Client: This site, on a putative flagellar protein from Carboxydothermus, mixes exposed hydrophobic side chains with many arginines and some acids. How does a minibinder cover the oily parts while accommodating those charges?

The target is: MLQEFLKLELYPNPAVKKSFPAQVQEVKEKTFLILGPFDRGTLLFLYPAQEVLIEYVAEECRYQFSTRVVRRLQKPFFGYELLLPAPDEIQRIQLRRYVRVKKVLDVFYALVKKDEELNWKKGKSVDISIGGIKLATNEPLSVDACVKLRFYIELKGNVVEFVLDGLVKREEKKENHVYHYGIEFVNISRQEQDTLFAYLFQEMQKSRRMLADGK

The starting binder is: DDLIYAFLYYLFSKGYISFDDQIRFYRYFLRNVDNEDEAFDFLYTVADFFFGGDYDDDDDDDDYFRRRR

The two are predicted to dock like this:
Amino acid sequence: MLQEFLKLELYPNPAVKKSFPAQVQEVKEKTFLILGPFDRGTLLFLYPAQEVLIEYVAEECRYQFSTRVVRRLQKPFFGYELLLPAPDEIQRIQLRRYVRVKKVLDVFYALVKKDEELNWKKGKSVDISIGGIKLATNEPLSVDACVKLRFYIELKGNVVEFVLDGLVKREEKKENHVYHYGIEFVNISRQEQDTLFAYLFQEMQKSRRMLADGK
Amino acid sequence: DDLIYAFLYYLFSKGYISFDDQIRFYRYFLRNVDNEDEAFDFLYTVADFFFGGDYDDDDDDDDYFRRRR
């Protein structure tokens, strides 16, 4: 929530990705006061009723909301009074919990059905993170379907097998009989996460080194 | 060590990585990087991944949780 001394970024034009730093000084019933925003030490000019976008980090999450300038302040500090957003006007923005690396691997998967033997099929990864994969396959899956996943990585010359439970979270249709599915890993252990992360970093290193060599 | 942590915090503060990833990158660094050359390699690898490539091109959401933009 907004509170005294919270640091924030103010976007004077929401359509333009340029922000300026400011800091909350006081929260009132329907408005709040900020110090700044400053552009290289100078108070940025904002006009009354101007719509601005506010972005801040609190409790390890990023948040944003739009608001309007009420008035300019000169005492006791240079800044602005802005309309206080209602709690439901604040949008939580979280790009990704886990970094994703584009890597094509063979991924074996099987839809989990009650009282049935697993029917393993083969697809390809599009990207991989420690929290899930994007699977490319020629066969449709349902969102919320449970699957078993099996794939192999090479880490420091050793082949490592992952056998994980997955939940289909998102379907992405594509052209010509290829489907992409975002699948979240369920019950992946910390040790498995650490091993997979090491692999992902290894792949990041390989990608950088290939660019350096390719001139 | 302080430069590496500061850089990872910068990535977190700018929205390139989550807090969980900040900690995980830093833990990886502490466990696996033993000298200045490896620290440089770590720093360049991370910087190239987020700044040098097209990492954001296929980032249309958090695949699992948020709406599209």

Consultant: We can compare each round of mutations with the template, meaning the best design so far. Every structure and effect on binding here is computed by a model, not measured.

Client: What about the binder mutations Asp20→Gln, Tyr28→Ile and Asp48→Glu together?

Consultant: Asp20 forms a salt bridge with target Arg97, Tyr28 covers the target's Phe197, Ala198 and Phe201, and Asp48 rests against target Arg208. The trio is predicted to weaken binding greatly. No reliable pose emerges, and this round cannot apportion blame.

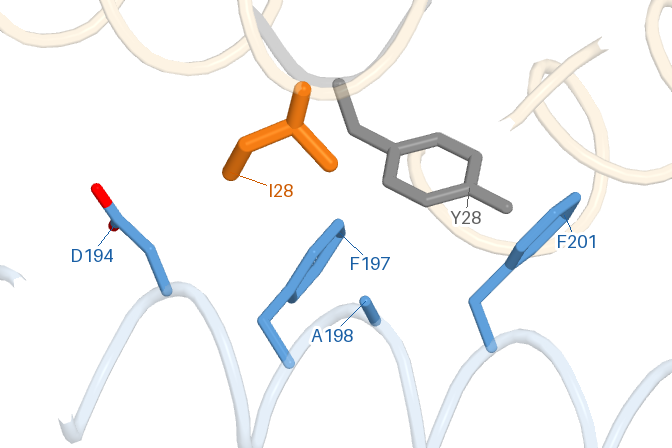
Tyr28→Ile near target Phe197, Ala198 and Phe201, with the old side chain gray, the new one orange and target residues blue. Only one of the repeated predictions is pictured each time, with dashes for its possible hydrogen bonds; a bond that most other predictions lack is treated as absent in the text.

Client: And Arg27→Glu, Asp57→Pro and Asp58→Tyr?

Consultant: Arg27, in helix 2, sits near the similarly charged target Arg190. In the binder's loop, Asp57 has no steady partner and Asp58 pairs with target Arg96. This design is more likely to bind, by the model, and becomes the template.

Glu27 now forms a salt bridge with target Arg190. Pro57 meets target Leu95 and makes a backbone hydrogen bond with target Arg96, while Tyr58 lies against the target's Ile93 and Leu95. Both relieved repulsion and added nonpolar contact may help, though no mutation is isolated.

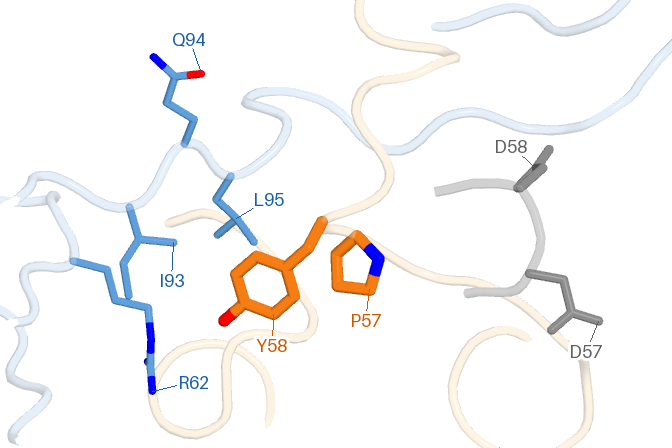
Asp57→Pro and Asp58→Tyr near target Arg62, Ile93, Gln94 and Leu95, with the old binder overlaid on the new pose.

Client: On that template, how do Tyr28→Glu, Thr45→Gln and Asp62→Trp fare?

Consultant: Tyr28 covers the hydrophobic patch. Thr45 touches the target's Phe201, Met204 and Gln205 and hydrogen-bonds to its Arg208. Asp62 bonds to target Arg100 and Lys134, close to target Glu172. Predicted binding is much weaker.

Glu28 loses target Phe201, Gln45 keeps only target Gln205, and Trp62 merely grazes the surface. Uncovering that phenylalanine is one plausible cause.

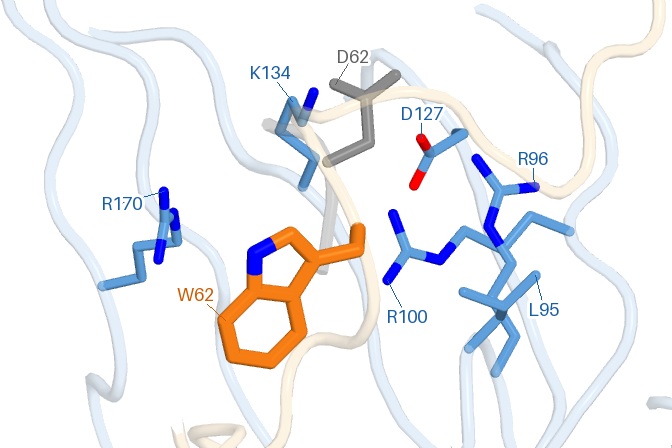
Asp62→Trp near target Arg100, Lys134 and Arg170.

Client: What does Thr45→Leu do alone?

Consultant: Thr45, in helix 3, combines close packing with its hydrogen bond to target Arg208. By the model, the leucine version is far less likely to bind. It cannot be placed with confidence; perhaps leucine is too bulky here, and it also lacks the hydroxyl.

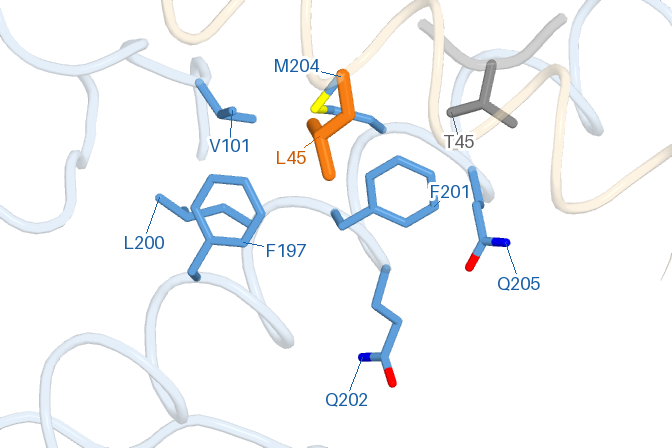
Thr45→Leu overlaid on the earlier pose, near target Phe201, Met204 and Gln205.

Client: How about Phe42→Leu?

Consultant: Phe42, also in helix 3, leans on target Phe201. The mutation is predicted to weaken binding. Leucine still reaches that ring, but binder Asp41 loses its bonds to target Gln205 and Arg209. An aromatic partner may seat the helix better.

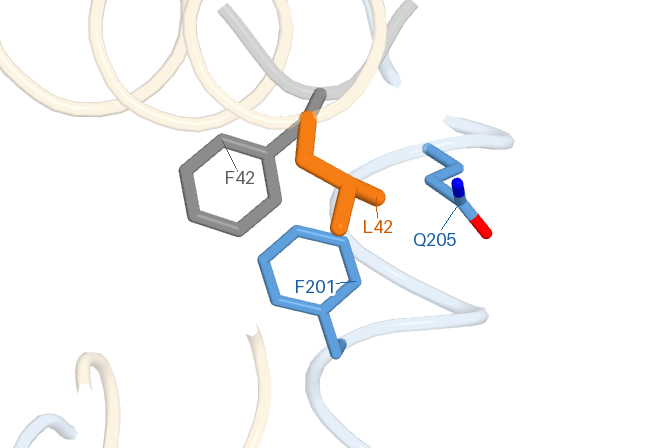
Phe42→Leu beside target Phe201 and Gln205.

Client: And Tyr55→Ser, in the loop?

Consultant: Tyr55 lies against target Val99 and hydrogen-bonds to the backbone of target Arg100. Binding becomes much less likely, by the model. Serine only brushes target Lys102, and neighboring binder residues rearrange their contacts, suggesting that tyrosine anchors the loop.

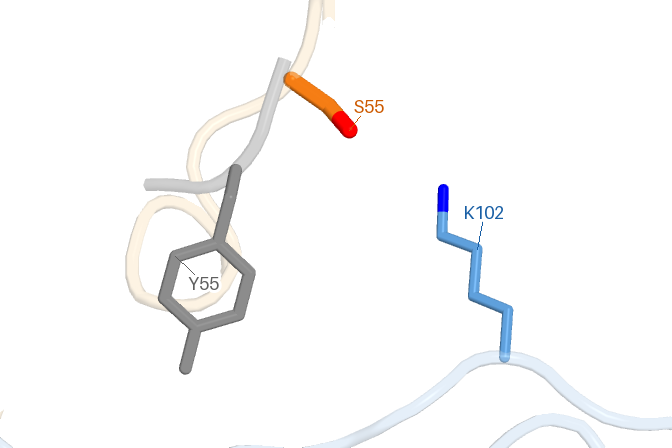
Tyr55→Ser near target Lys102, with the old binder overlaid on the new pose.

Client: What happens with Phe65→Tyr?

Consultant: In the template, Phe65 just skims target Arg97. Predicted binding is about the same, so the template stays. Tyrosine makes similarly faint contact with target Gln94, so its hydroxyl probably has little to do.

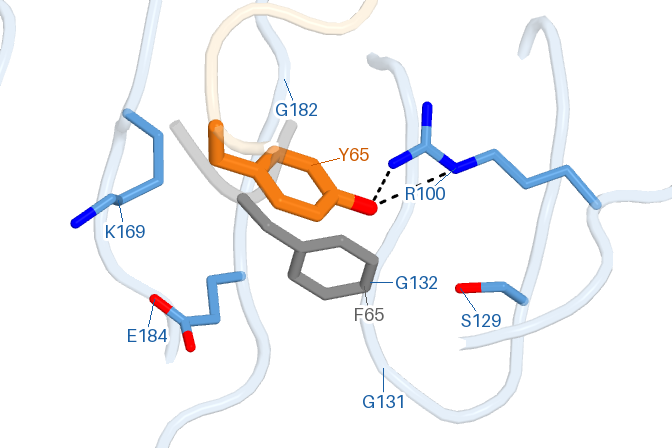
Phe65→Tyr with target Arg100, Gly132, Lys169 and Glu184.

Client: What about Ser18→Glu?

Consultant: Ser18, just before helix 2, sits against target Arg97 and hydrogen-bonds to its backbone. Glutamate is predicted to weaken binding sharply. It still touches that arginine but bonds to the backbone of target Leu95 instead. A short side chain seems to fit better here, despite the positive charge nearby.

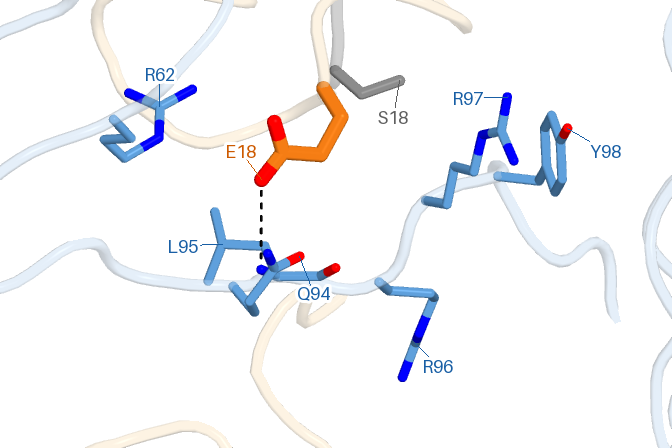
Ser18→Glu beside target Leu95, Arg96 and Arg97.

Client: And Tyr28→Ile by itself?

Consultant: Tyr28 spans Phe197, Ala198 and Phe201 on the target helix. This variant is far less likely to bind, by the model. Isoleucine touches the same residues, but the pose shifts, and binder Asp20 and Phe25 lose their packing against target Arg97 and Val99 respectively. Hydrophobicity alone apparently cannot replace the ring's shape.

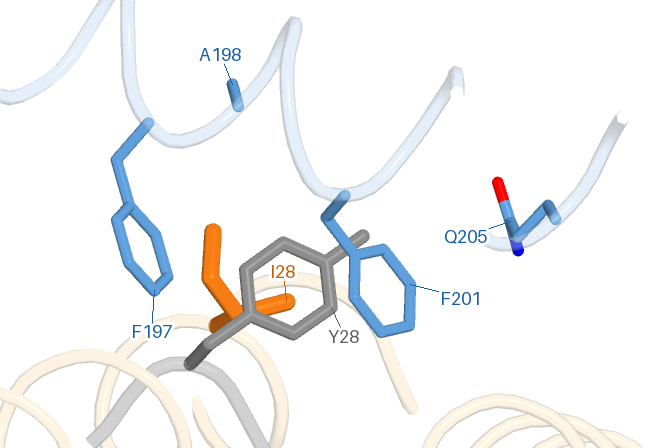
Tyr28→Ile against target Phe197, Ala198 and Phe201.

Client: How does Tyr28→Asp compare with the template?

Consultant: It removes the same ring from the same patch, and a large weakening of binding is predicted. There is no dependable pose, but burying a short carboxylate against nonpolar groups would probably be costly.

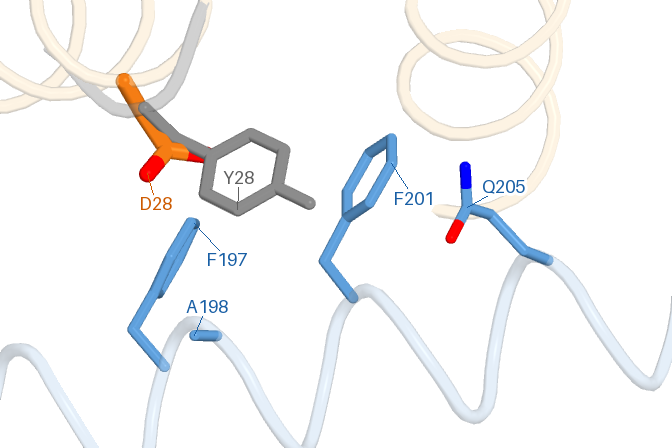
Tyr28→Asp overlaid on the earlier pose, near target Phe197, Ala198 and Phe201.

Client: What of a round with Asp21→Val, Tyr64→Trp and Arg68→His?

Consultant: Asp21 touches target Tyr98 and Val99, hydrogen-bonding to the latter's backbone. Tyr64 contacts target Arg100 and Gly182, while Arg68 has no regular partner. Together, the mutations are predicted to weaken binding.

The pose moves, Val21 keeps the packing without the hydrogen bond, and neither Trp64 nor His68 holds a contact. The missing bond may matter, but its effect is not separated from the others.

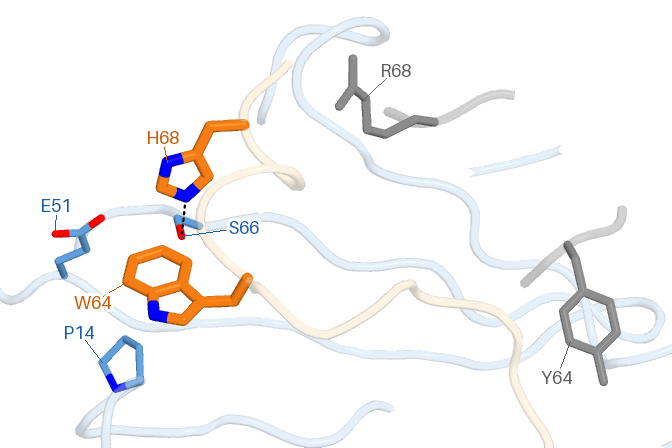
Tyr64→Trp and Arg68→His with target Pro14, Glu51 and Ser66, the old binder overlaid on the new pose.

Client: And Arg66→Gly?

Consultant: Arg66 has only glancing contact with target Gln94. The model finds binding about equally likely, and the template stands. Glycine has no steady partner. The backbone bond from binder Pro57 to target Arg96 disappears, as it does with Phe65→Tyr, so that bond seems dispensable.

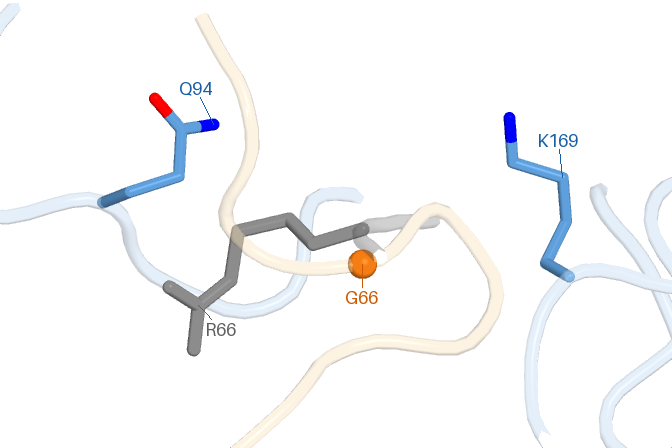
Arg66→Gly near target Gln94 and Lys169.

Client: What follows from Phe25→Met, Asp54→Val and Arg67→His?

Consultant: Phe25 nestles among the target's Val99, Phe197, Phe201 and Met204; the other two make no lasting contact. The combination is less likely to bind, by the model. Methionine reaches only target Val99 and Phe197, while Val54 and His67 stay unengaged. Reduced packing is the likeliest explanation, though the other mutations could contribute.

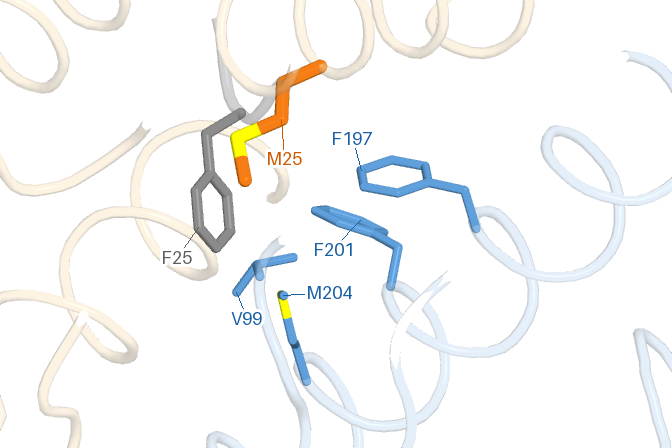
Phe25→Met among target Val99, Phe197, Phe201 and Met204.

Client: How about Tyr55→Leu?

Consultant: Tyr55 links target Val99 with the backbone of target Arg100. Leucine is predicted to weaken binding severely. It settles against target Lys102 instead, and the loop's contacts change. Neither serine nor leucine substitutes, which suggests a need for both the ring and the hydroxyl at its tip.

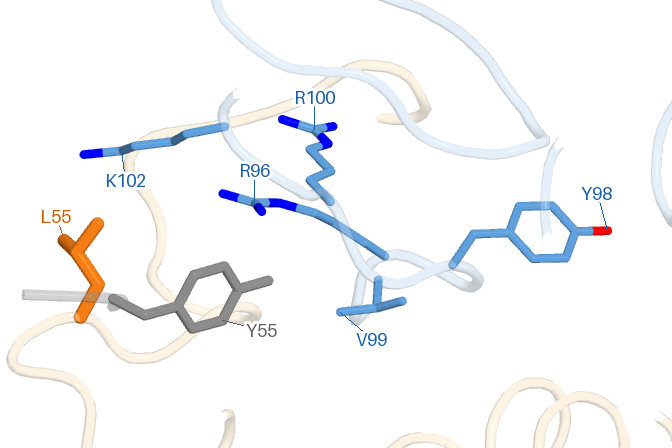
Tyr55→Leu near target Val99, Arg100 and Lys102.

Client: And Tyr64→Met?

Consultant: Tyr64 rests on target Arg100 and Gly182. The modelled likelihood of binding hardly changes, so the mutation is not carried forward. Methionine finds no stable contact, while binder Asp59 gains a salt bridge to target Arg100. The acidic loop may compensate, or the ring may contribute little.

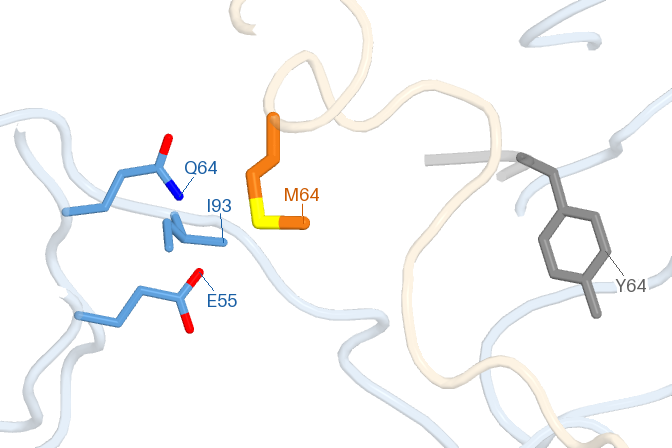
Tyr64→Met with target Glu55, Gln64 and Ile93, the old binder overlaid on the new pose.

Client: What does Tyr28→Arg do?

Consultant: Again the old ring covers the target's Phe197, Ala198 and Phe201. With arginine, the model makes binding far less likely and offers no trustworthy pose. A charge of either sign seems poorly suited to this patch.

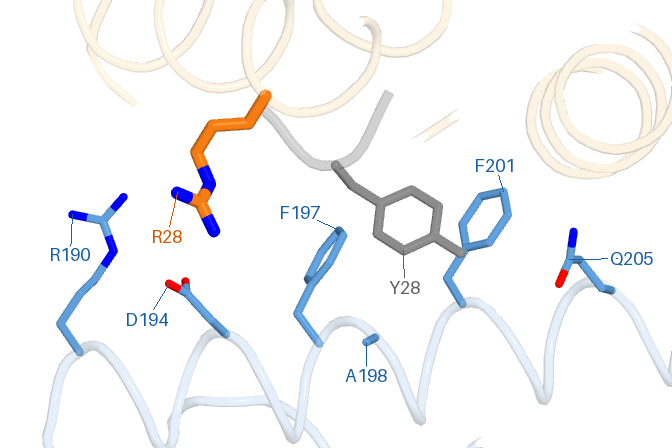
Tyr28→Arg overlaid on the earlier pose, near target Asp194, Phe197 and Phe201.

Client: And Phe19→Glu?

Consultant: Phe19, at the start of helix 2, scarcely reaches target Glu60. The mutation is predicted to strengthen binding and joins the template. Glutamate has the same marginal contact, so the contacts do not explain the gain.

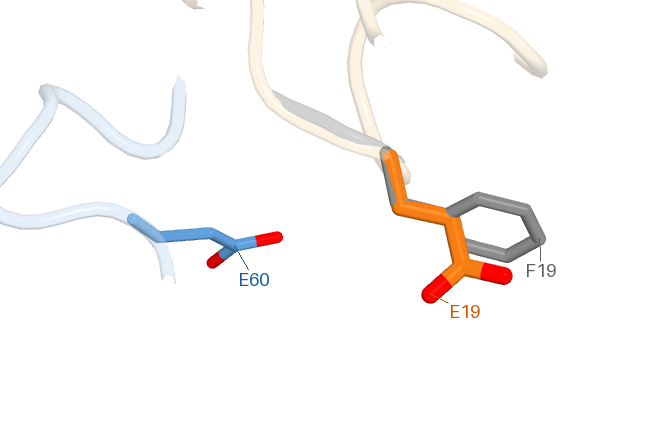
Phe19→Glu near target Glu60, with the old binder overlaid on the new pose.

Client: Which design comes out best overall?

Consultant: The one carrying Phe19→Glu, Arg27→Glu, Asp57→Pro and Asp58→Tyr. By the model, it is far more likely to bind than the start, and its interface is confidently predicted.

Its sequence is: DDLIYAFLYYLFSKGYISEDDQIRFYEYFLRNVDNEDEAFDFLYTVADFFFGGDYDPYDDDDDYFRRRR

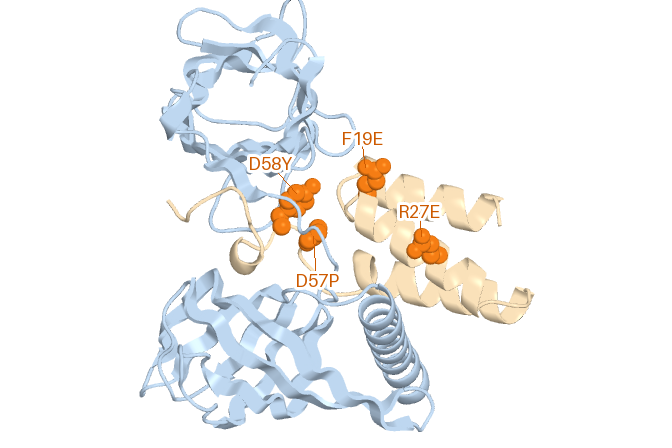
The final complex, with the target pale blue, the binder pale orange and side chains that differ from the start as orange spheres.

Client: So what does this target want from a binder?

Consultant: The predictions favor an aromatic center against the target helix bearing Phe197 and Phe201, supplied by binder Tyr28, Phe42 and probably Phe25. Around it, they favor hydrogen-bonding side chains of the right length on the binder: small Ser18 and Thr45, long Tyr55, and possibly Asp21.

At the edges, they favor glutamate at binder position 19 and, as a group, an acid at 27 facing target Arg190 with proline and tyrosine at 57 and 58 near target Leu95. Binder positions 64 to 66 tolerate the single mutations tried. The predictions argue against charge or isoleucine at 28, leucine at 42 or 45, glutamate at 18, and giving up the tyrosine at 55.